# Antibody Fv designs against Buchnera ribosome-binding factor A

The target was ribosome-binding factor A from Buchnera aphidicola, a member of a bacterial protein family that helps the small ribosomal subunit mature. The site covered neighbouring strands, the loops beside them and parts of the surrounding helices.

Target sequence: MLKNFNRAERLGHCFQKELSYILYHNIHDPRLFHKGTITNVSVSRDFKYGKVFIILWSLQNKKKISQYLKILQNASGFISFLLGKRISLRILPKLFFFHDSSFLEGEKISLILKKK

Starting Fv: VH: DVQLQESGPSLVKPSQTLSLTCSVTGDSKSVVVLSWIRKFPGNRLEYMGYVDINNVAGYNPSLKSRISITRDTSKNQYYLDLNSVTTEDTATYYCANGEGDYWGQGTLVTVSA VL: DIVLTQSPATLSVTPGNSVSLSCRASQSVDDELHWYQQKSHESPRLLIKYASNLASGIPSRFRGRGRGTRFRLSINSVETEDFGMYFCQQDETGPWTFGGGTKLEIK

This is the structural model for those sequences.
């Protein structure tokens, strides 16, 4: 259990780097251009799926955020395939993409609470 | 709070490479994307490009052949290199976070013979 | 490239009066239009994001509105600290571009 947790955590860091490369160099949808940064990848303990958190530093509109994530999710099979080729995985994880609004919002709220 | 500060030469000769550094202090972890913007004489602003925490850079196409934006995570520093400069590159250069909430104070770079 | 045209180029106003600044985009930028203030010898300061949302720490006398190709920044009861340059900026379509600016000066 602890051994798999540590390996899953290390794999999450690896996924973040490799997925960032894939999204910028191998996915050529103009709607995705220059709008998102992966902030975290959480890999399940059984290594079957990964949650990919993306900050959308140039988007705030809910509809556009949903459209961005839908484009990524529709391409997730292809993205997972490329990921498996780059790091030689035996089992290709299912990838799920989420907006990381809590990174910036959570920091602002935490700063307010710490002052009180 | 995040503080950004540009540093580098104030005078560069034509055909040389302009190299600037943006130093980040304070809550540096909150800087997910670092951008470079320049302001020409006459108050025209130009977005030059960015680099993110995963070392992915994006550039204004007008500068693509000449620009490089990189970072050193161990030093909390970001770098702008602009090759083959001309007098048209004379401007005040700023670094800013991706949201535009935090800007450096800017550094004037003059390109002249 | 999307061209942002700001008008007027210069706006003279007596403190206490209200003003409105215009930004027009050459094609739709939806709500991806932001406003910056820049005073002499200072860096730009984000005022309004996404056409109408006040940035953190910005006084409520600033108000933005618009969508598509036409945007306005309003300042109710201009204070002496408000004089300087105002720029609109779009990030809907790369490359991201700025307007030419409006200088707000004392009458």
């Amino acid at each position: 259990m602890l051994k798999n947790f540590n390996r899953a955590e290390r794999l999450g860091h690896c996924f973040q780097k490799e997925l960032s490369y894939i999204l910028y160099h191998n996915i050529h949808d103009p709607r995705l251009f220059h709008k998102g940064t992966i902030t975290n990848v959480s890999v399940s303990r059984d290594f079957k799926y990964g949650k990919v958190f993306i900050i959308l530093w140039s988007l705030q509109n809910k509809k556009k955020i949903s459209q961005y994530l839908k484009i990524l999710q529709n391409a997730s099979g292809f993205i997972s395939f490329l990921l498996g080729k780059r790091i030689s995985l035996r089992i290709l994880p299912k990838l799920f993409f989420f907006h990381d609004s809590s990174f910036l919002e959570g920091e602002k709220i935490s700063l307010i609470l710490k002052k009180k | 709070d995040v503080q950004l500060q540009e540093s580098g030469p104030s005078l560069v000769k034509p055909s040389q490479t302009l190299s600037l550094t943006c130093s980040v202090t304070g809550d540096s972890k909150s800087v997910v994307v670092l951008s470079w913007i320049r302001k020409f004489p006459g108050n025209r602003l130009e977005y030059m490009g960015y680099v993110d925490i995963n070392n992915v850079a994006g550039y204004n196409p007008s500068l693509k052949s000449r620009i490089s934006i990189t970072r050193d995570t161990s030093k909390n520093q970001y770098y702008l290199d602009l090759n083959s400069v001309t007098t048209e590159d004379t401007a005040t250069y700023y670094c800013a976070n991706g949201e535009g909430d935090y800007w450096g104070q800017g550094t004037l770079v003059t390109v002249s013979a | 490239d999307i061209v942002l045209t700001q008008s007027p180029a210069t706006l003279s106003v007596t403190p206490g009066n209200s003003v409105s600044l215009s930004c027009r985009a050459s094609q739709s930028v939806d709500d991806e239009l932001h406003w910056y203030q820049q005073k002499s010898h200072e860096s730009p300061r984000l005022l309004i994001k996404y056409a109408s949302n006040l940035a953190s720490g910005i006084p409520s006398r600033f108000r933005g509105r618009g969508r598509g190709t036409r945007f306005r920044l309003s300042i109710n009861s201009v204070e002496t600290e408000d004089f300087g340059m105002y720029f609109c900026q779009q990030d809907e379509t790369g490359p991201w571009t700025f307007g030419g600016g409006t200088k707000l000066e004392i009458k």

The prefixes H: and L: mark the binder's heavy and light chains, and residues without a prefix belong to the target. Numbering is sequential along each chain and follows no antibody scheme. Every structure and every effect on binding described here was computed, and none was measured.

In the starting model, the heavy chain lay across Thr37, Thr39 and Ile55 in the strands and reached Gln16, Ser20 and Tyr24 on a helix. The light chain met the loop from Ser58 to Gln60 and placed acidic side chains around Lys64. Both chains touched Trp57. Each design was made from the current lead, initially this Fv, and its swaps were carried forward only if it came out ahead.

## 1. H:N54Y

In CDR-H2, H:Asn54 hydrogen-bonded to Gln16, Ser20 and the backbone of Ile38, and it also rested against Ser20. With tyrosine there, the design came out behind in the prediction. No reliable pose emerged, but a large ring probably could not reproduce the bonds that a compact amide made between helix and strand.

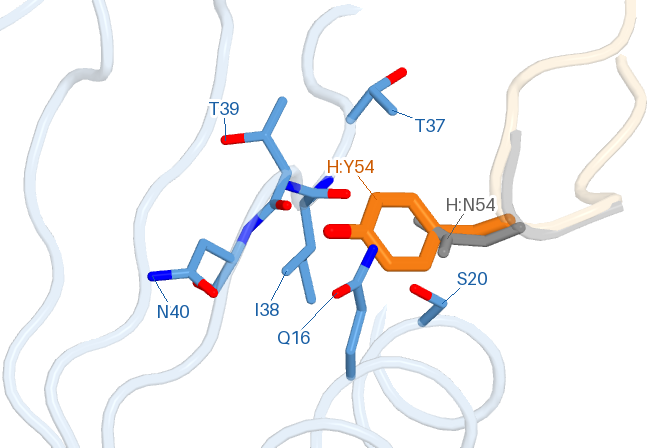
H:N54Y is overlaid on the earlier pose near Gln16, Ser20 and Ile38, with the old side chain gray, the new one orange and target residues blue. In every panel, a dashed line is a polar contact in that particular model; only those that persist from model to model count as bonds in the text.

## 2. H:N54F/L:W96F

Phenylalanine replaced both H:Asn54, with its hydrogen bonds, and L:Trp96, which lay against Trp57 from CDR-L3. The predicted loss was large, and the binder could not be placed with confidence. A phenylalanine side chain cannot make the amide's bonds, which plausibly contributed, although the effects of the two swaps were not separated.

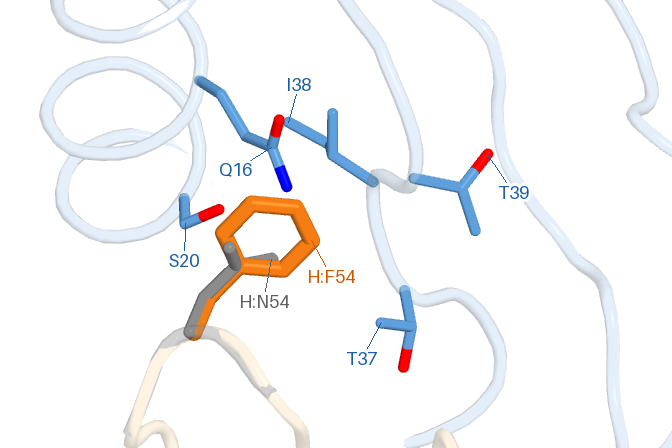
H:N54F is overlaid on the earlier pose beside Gln16, Ser20 and Ile38.

## 3. L:E32D

This swap shortened L:Glu32 in CDR-L1, a salt-bridge partner of Lys64. The prediction was essentially unchanged, so the starting Fv remained the current lead. L:Asp32 paired with both Lys35 and Lys64. Elsewhere, H:Asn54 gained contact with Gln16 and L:Trp96 with His34, while H:Asp52 lost its hydrogen bond to Thr37. These changes may have offset one another.

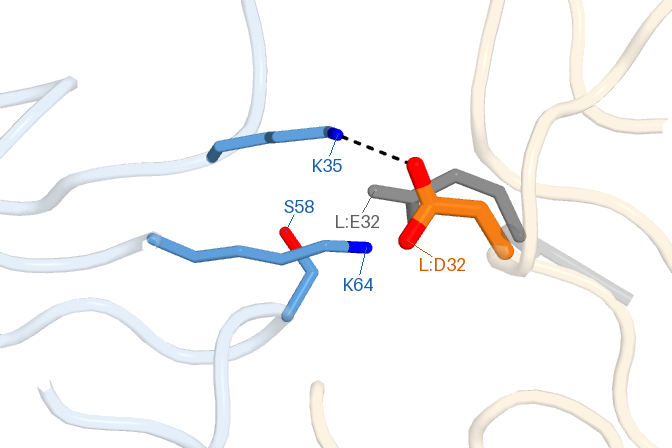
L:E32D is shown with Lys35, Ser58 and Lys64.

## 4. H:V33D

H:Val33 in CDR-H1 sat against Trp57 and was changed to aspartate. The design was expected to be a weaker binder. Its pose was uncertain, but a likely cost was stripping water from a charged group beside the indole ring, where valine had offered a nonpolar surface.

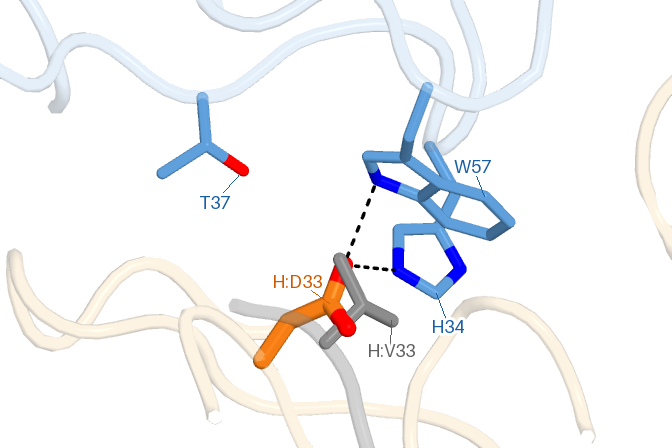
H:V33D is shown near His34, Thr37 and Trp57.

## 5. L:Y50R

Arginine took the place of L:Tyr50 in CDR-L2, which lay along Ser58, Leu59 and Gln60 and hydrogen-bonded to the Leu59 backbone. The design came out level with the current lead and was set aside. L:Arg50 still touched Ser58 and Gln60 but no longer engaged Leu59, and H:Asn54 picked up contact with Gln16. The loop apparently did not depend on the tyrosine ring.

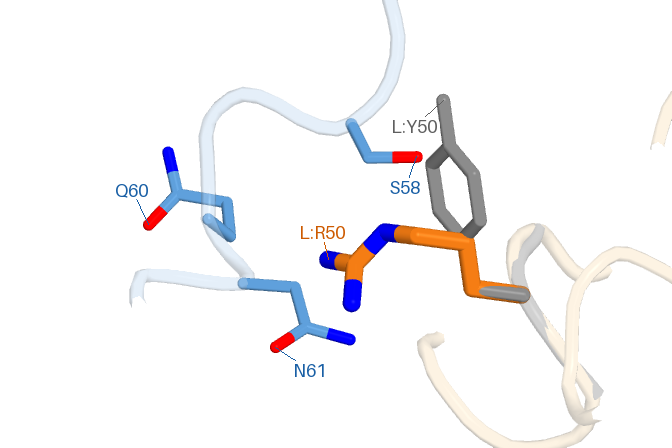
L:Y50R appears beside Ser58, Gln60 and Asn61.

## 6. H:N54Y/H:V56F

Two CDR-H2 residues became aromatic: H:Asn54, which linked Gln16, Ser20 and Ile38, and H:Val56, which leaned on Ser20 and Tyr24. This design fell far behind in the prediction and gave no dependable pose. It fared worse than H:N54Y alone, suggesting that a second ring beside the helix added crowding.

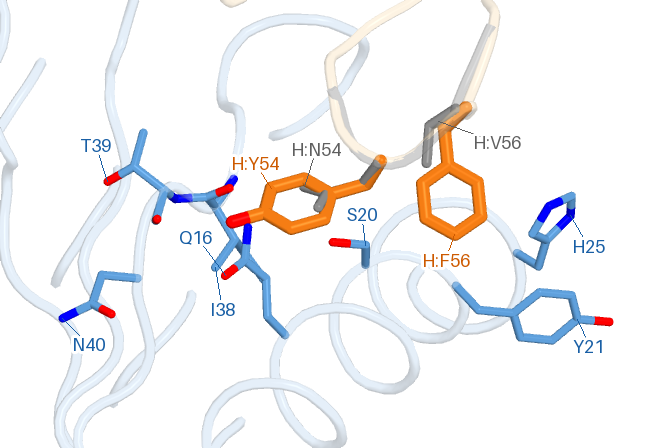
H:N54Y/H:V56F is overlaid on the earlier pose near Gln16, Ser20, Tyr21 and Ile38.

## 7. H:V32Q

In CDR-H1, H:Val32 touched Thr37 and Ile55 on the strands. Changing it to glutamine brought a predicted loss. The new contacts could not be established, but a longer, polar side chain was probably a poor match for the hydrocarbon surface of Ile55.

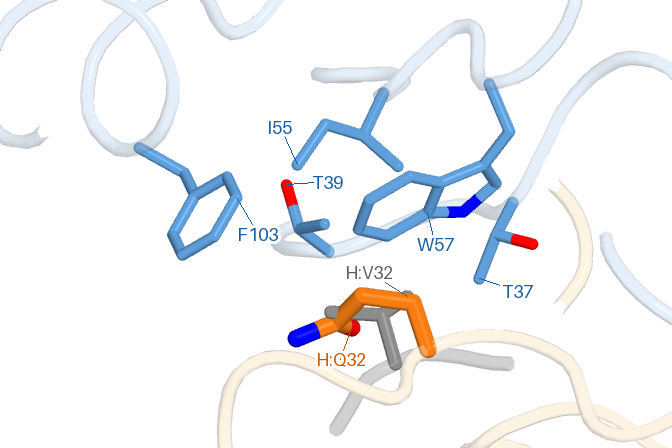
H:V32Q is shown among Thr37, Ile55, Trp57 and Phe103.

## 8. L:G94M

L:Gly94 in CDR-L3, which had no consistent contact with the target, became methionine. The design came out ahead in the prediction and became the current lead. L:Met94 settled against His34, and H:Asn54 added contact with Gln16. That second contact had also appeared in designs 3 and 5 without a net benefit, so covering His34 with a flexible, nonpolar side chain was the likelier explanation.

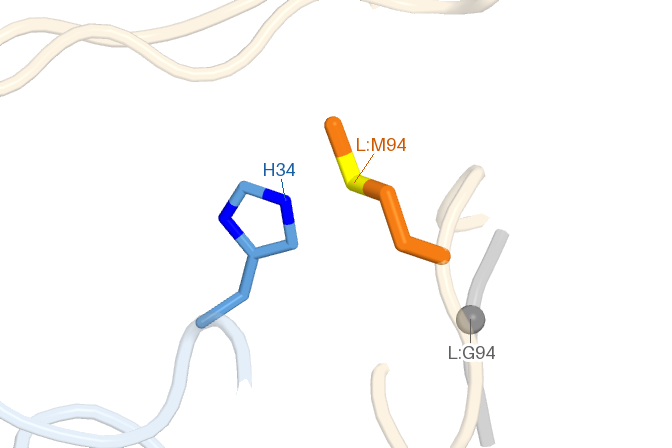
L:G94M is shown with His34.

## 9. L:E32D

With L:Met94 in place, L:Glu32 still paired with Lys64 and was again shortened to aspartate. The prediction hardly moved, and glutamate stayed. L:Asp32 preserved the salt bridge, suggesting that the flexible lysine could accommodate an acid of either length.

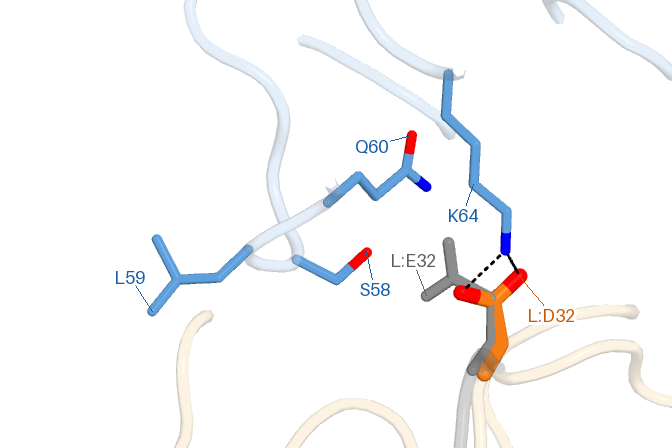
L:E32D appears with Ser58, Leu59, Gln60 and Lys64.

## 10. L:E92D

Aspartate replaced L:Glu92 in CDR-L3, whose backbone hydrogen-bonded to Lys35. There was no clear predicted gain or loss, and the swap was not kept. The bond persisted, and H:Ser30 gained contact with Phe103. A bond made by the main chain presumably depended little on side-chain length.

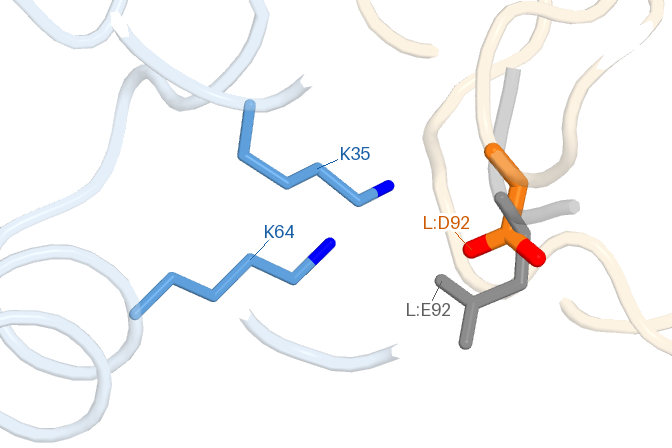
L:E92D is shown near Lys35 and Lys64.

## 11. H:V32L/H:Y50D

In the current lead, H:Val32 touched Ile55 and Phe103, while H:Tyr50 in CDR-H2 hydrogen-bonded to His34 and lay against both His34 and Trp57. With leucine and aspartate in their respective places, the Fv was expected to be a much weaker binder. No trustworthy pose was obtained. Trading an aromatic ring for a short acid was a plausible cause, though the bulkier leucine could also have contributed.

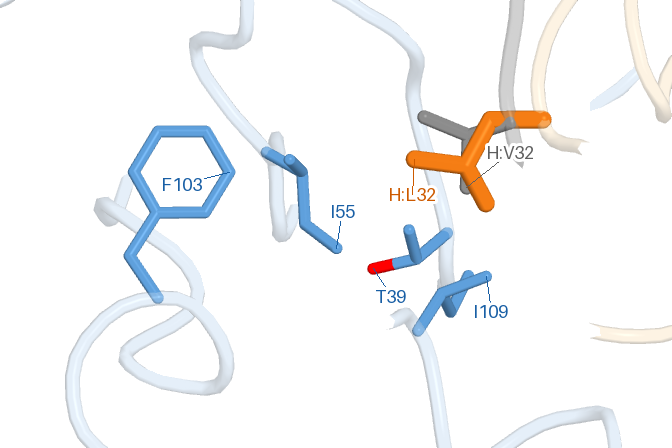
H:V32L is shown with Thr39, Ile55, Phe103 and Ile109.

## 12. H:Y50E/L:E32D

Here H:Tyr50, the partner of His34 and Trp57, became glutamate, and L:Glu32, the partner of Lys64, became aspartate. A large predicted loss followed, with the binder's position unresolved. Because L:E32D alone had been neutral on the same lead, the heavy-chain swap was probably responsible. Glutamate would have put a charge where the two target rings had met a broad aromatic surface.

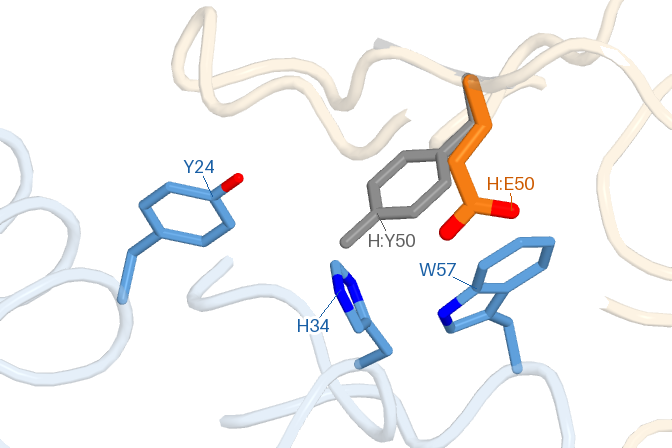
H:Y50E is overlaid on the earlier pose beside Tyr24, His34 and Trp57.

## 13. H:V56I

H:Val56, resting on Ser20 and Tyr24, was enlarged by one carbon to isoleucine. The result was a predicted gain, and the swap joined L:G94M in the current lead. H:Ile56 touched the same two residues, so no new partner explained the change. The extra carbon may have filled the space against the helix more snugly, without the bulk of the phenylalanine in design 6.

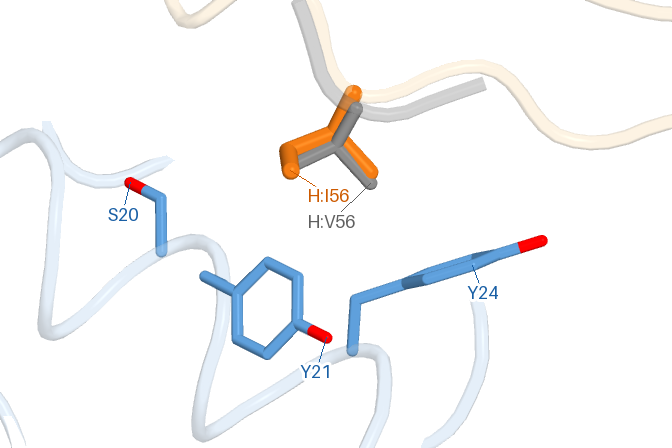
H:V56I is shown beside Ser20, Tyr21 and Tyr24.

## 14. H:D101K

H:Asp101 in CDR-H3 sat near Glu107, another negative residue, and lysine reversed its charge. The design finished about even in the prediction and was not carried forward. H:Lys101 made no lasting contact with the target. Any repulsion it relieved was probably small, perhaps because water screened the two acids.

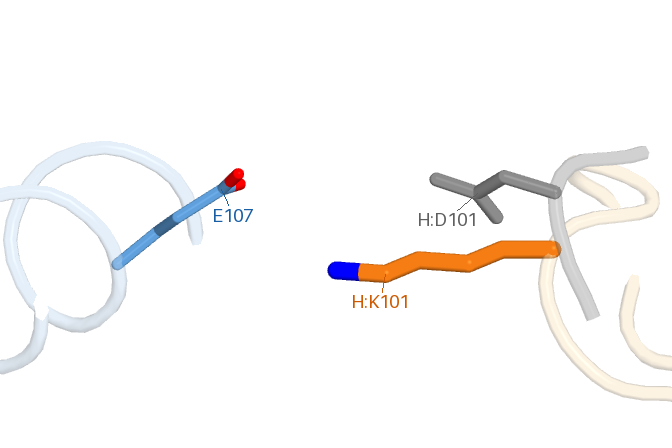
H:D101K is shown with Glu107.

## 15. H:S30W/H:N54Q

Tryptophan replaced H:Ser30 in CDR-H1, which by then touched Phe103, and glutamine replaced H:Asn54, still bonded to Gln16, Ser20 and Ile38. The pair came out far behind in the prediction, leaving no reliable contacts to inspect. Even a slightly longer amide may have disturbed the hydrogen-bond geometry, but the large tryptophan could equally have interfered.

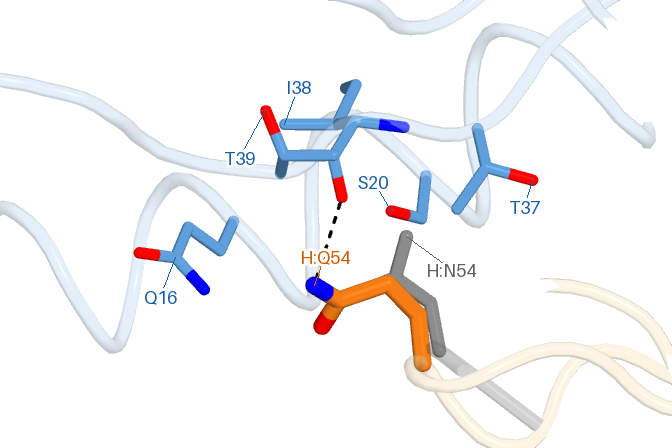
H:N54Q appears near Gln16, Ser20 and Ile38.

## 16. H:D52S/H:E99L

H:Asp52 in CDR-H2 touched and hydrogen-bonded to Thr37, whereas H:Glu99 in CDR-H3 only grazed Trp57 and Gln60. Changing them to serine and leucine, respectively, gave a predicted loss. H:Leu99 lay against Trp57, but H:Ser52 scarcely reached Thr37. Losing the Thr37 bond may have outweighed the added nonpolar contact, although neither swap was tried alone.

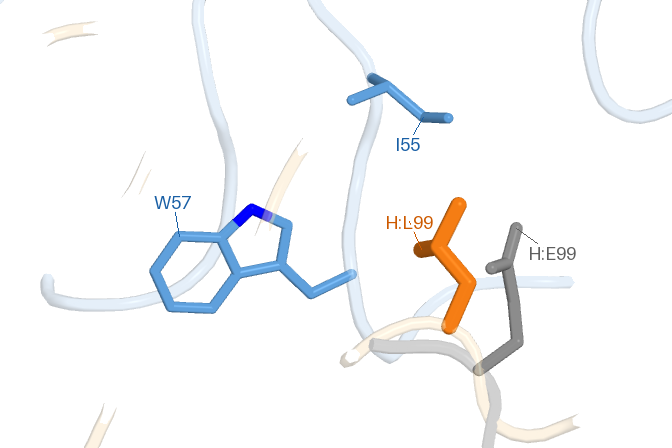
H:E99L is shown with Ile55 and Trp57.

## 17. H:S30R/L:Y50H

H:Ser30, next to Phe103, became arginine. Histidine replaced L:Tyr50, which in the current lead ran along Ser58, Leu59 and Gln60 and hydrogen-bonded to their backbone. This design was expected to be a stronger binder, and both swaps were kept.

H:Arg30 touched Phe103, while L:His50 retained contact with Ser58 and Gln60 and a bond to the Ser58 backbone. The backbone of L:Asp91 lost a bond to Lys35. These contacts did not readily explain the gain. Arginine may have covered more of Phe103, or the smaller ring may have suited the loop, but neither swap could be credited alone.

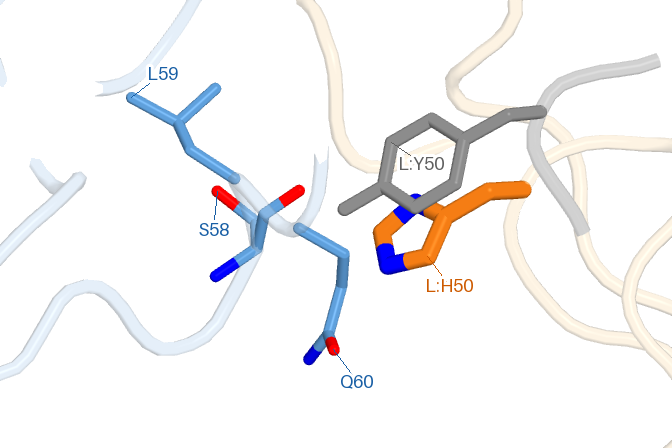
L:Y50H is shown beside Ser58, Leu59 and Gln60.

## 18. H:E99R

In the current lead, H:Glu99 hydrogen-bonded to Gln60 and lay close to the like-charged Glu107. With arginine there, the design came out ahead in the prediction and took over as lead. H:Arg99 bonded to the Leu56 backbone and lay against Trp57, and H:Lys29 gained contact with Phe103.

Relief of repulsion may have helped. Leucine in design 16 had also removed the acid and reached Trp57, so the backbone bond may have been arginine's particular advantage, though the accompanying H:D52S clouded that comparison.

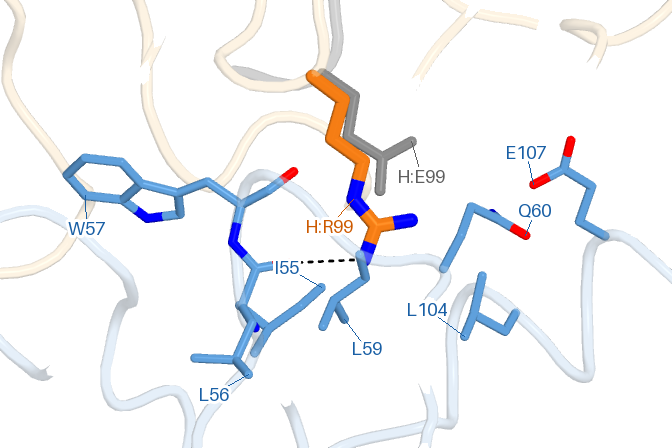
H:E99R is shown among Leu56, Trp57, Gln60 and Glu107.

## The resulting Fv

Design 18 was the best overall and came out far ahead of the starting Fv in the prediction, with a confidently modelled interface. It carried H:S30R/H:V56I/H:E99R/L:Y50H/L:G94M.

Final Fv: VH: DVQLQESGPSLVKPSQTLSLTCSVTGDSKRVVVLSWIRKFPGNRLEYMGYVDINNIAGYNPSLKSRISITRDTSKNQYYLDLNSVTTEDTATYYCANGRGDYWGQGTLVTVSA VL: DIVLTQSPATLSVTPGNSVSLSCRASQSVDDELHWYQQKSHESPRLLIKHASNLASGIPSRFRGRGRGTRFRLSINSVETEDFGMYFCQQDETMPWTFGGGTKLEIK

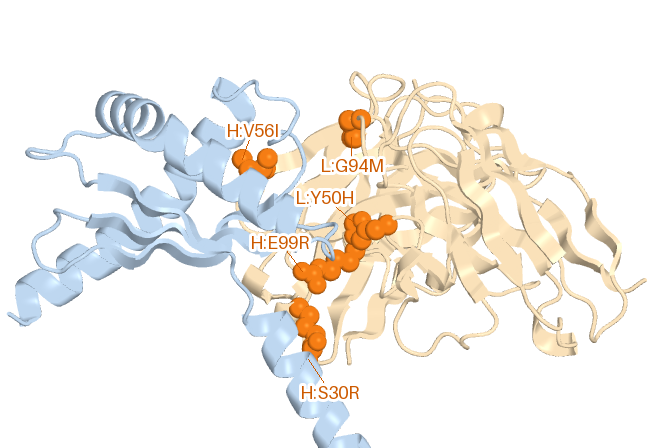
The final complex is shown with the target pale blue, the binder pale orange and the side chains that differ from the start as orange spheres.

## What the predictions favored at this site

The heavy chain appeared to carry the core of the interface. The predictions favored small nonpolar side chains at H:Val32 and H:Val33, facing Ile55, Phe103 and Trp57, and the aromatic H:Tyr50 against His34 and Trp57. Beside these, they favored short polar residues, with H:Asp52 bonding to Thr37 and H:Asn54 linking Gln16, Ser20 and the Ile38 backbone.

Predicted gains came from building around that core: methionine at L:94 against His34, isoleucine at H:56 against Ser20 and Tyr24, and arginine at H:99 against Trp57 and the Leu56 backbone. H:Arg30 and L:His50 were supported only as a pair. In the final model, L:Asp30, L:Asp31 and L:Glu32 all formed salt bridges with Lys64. Acid length made little difference at L:32 or L:92, and neither did charge reversal at H:101.

The predictions argued against an acid at H:33 or H:50, glutamine at H:32 and aromatic rings at H:54. Glutamine at H:54, serine at H:52 and phenylalanine at H:56 also appeared only in designs that fell behind, though always alongside another swap. Overall, they favored keeping the nonpolar core and its short hydrogen-bonding neighbours intact while adding contact at the edges.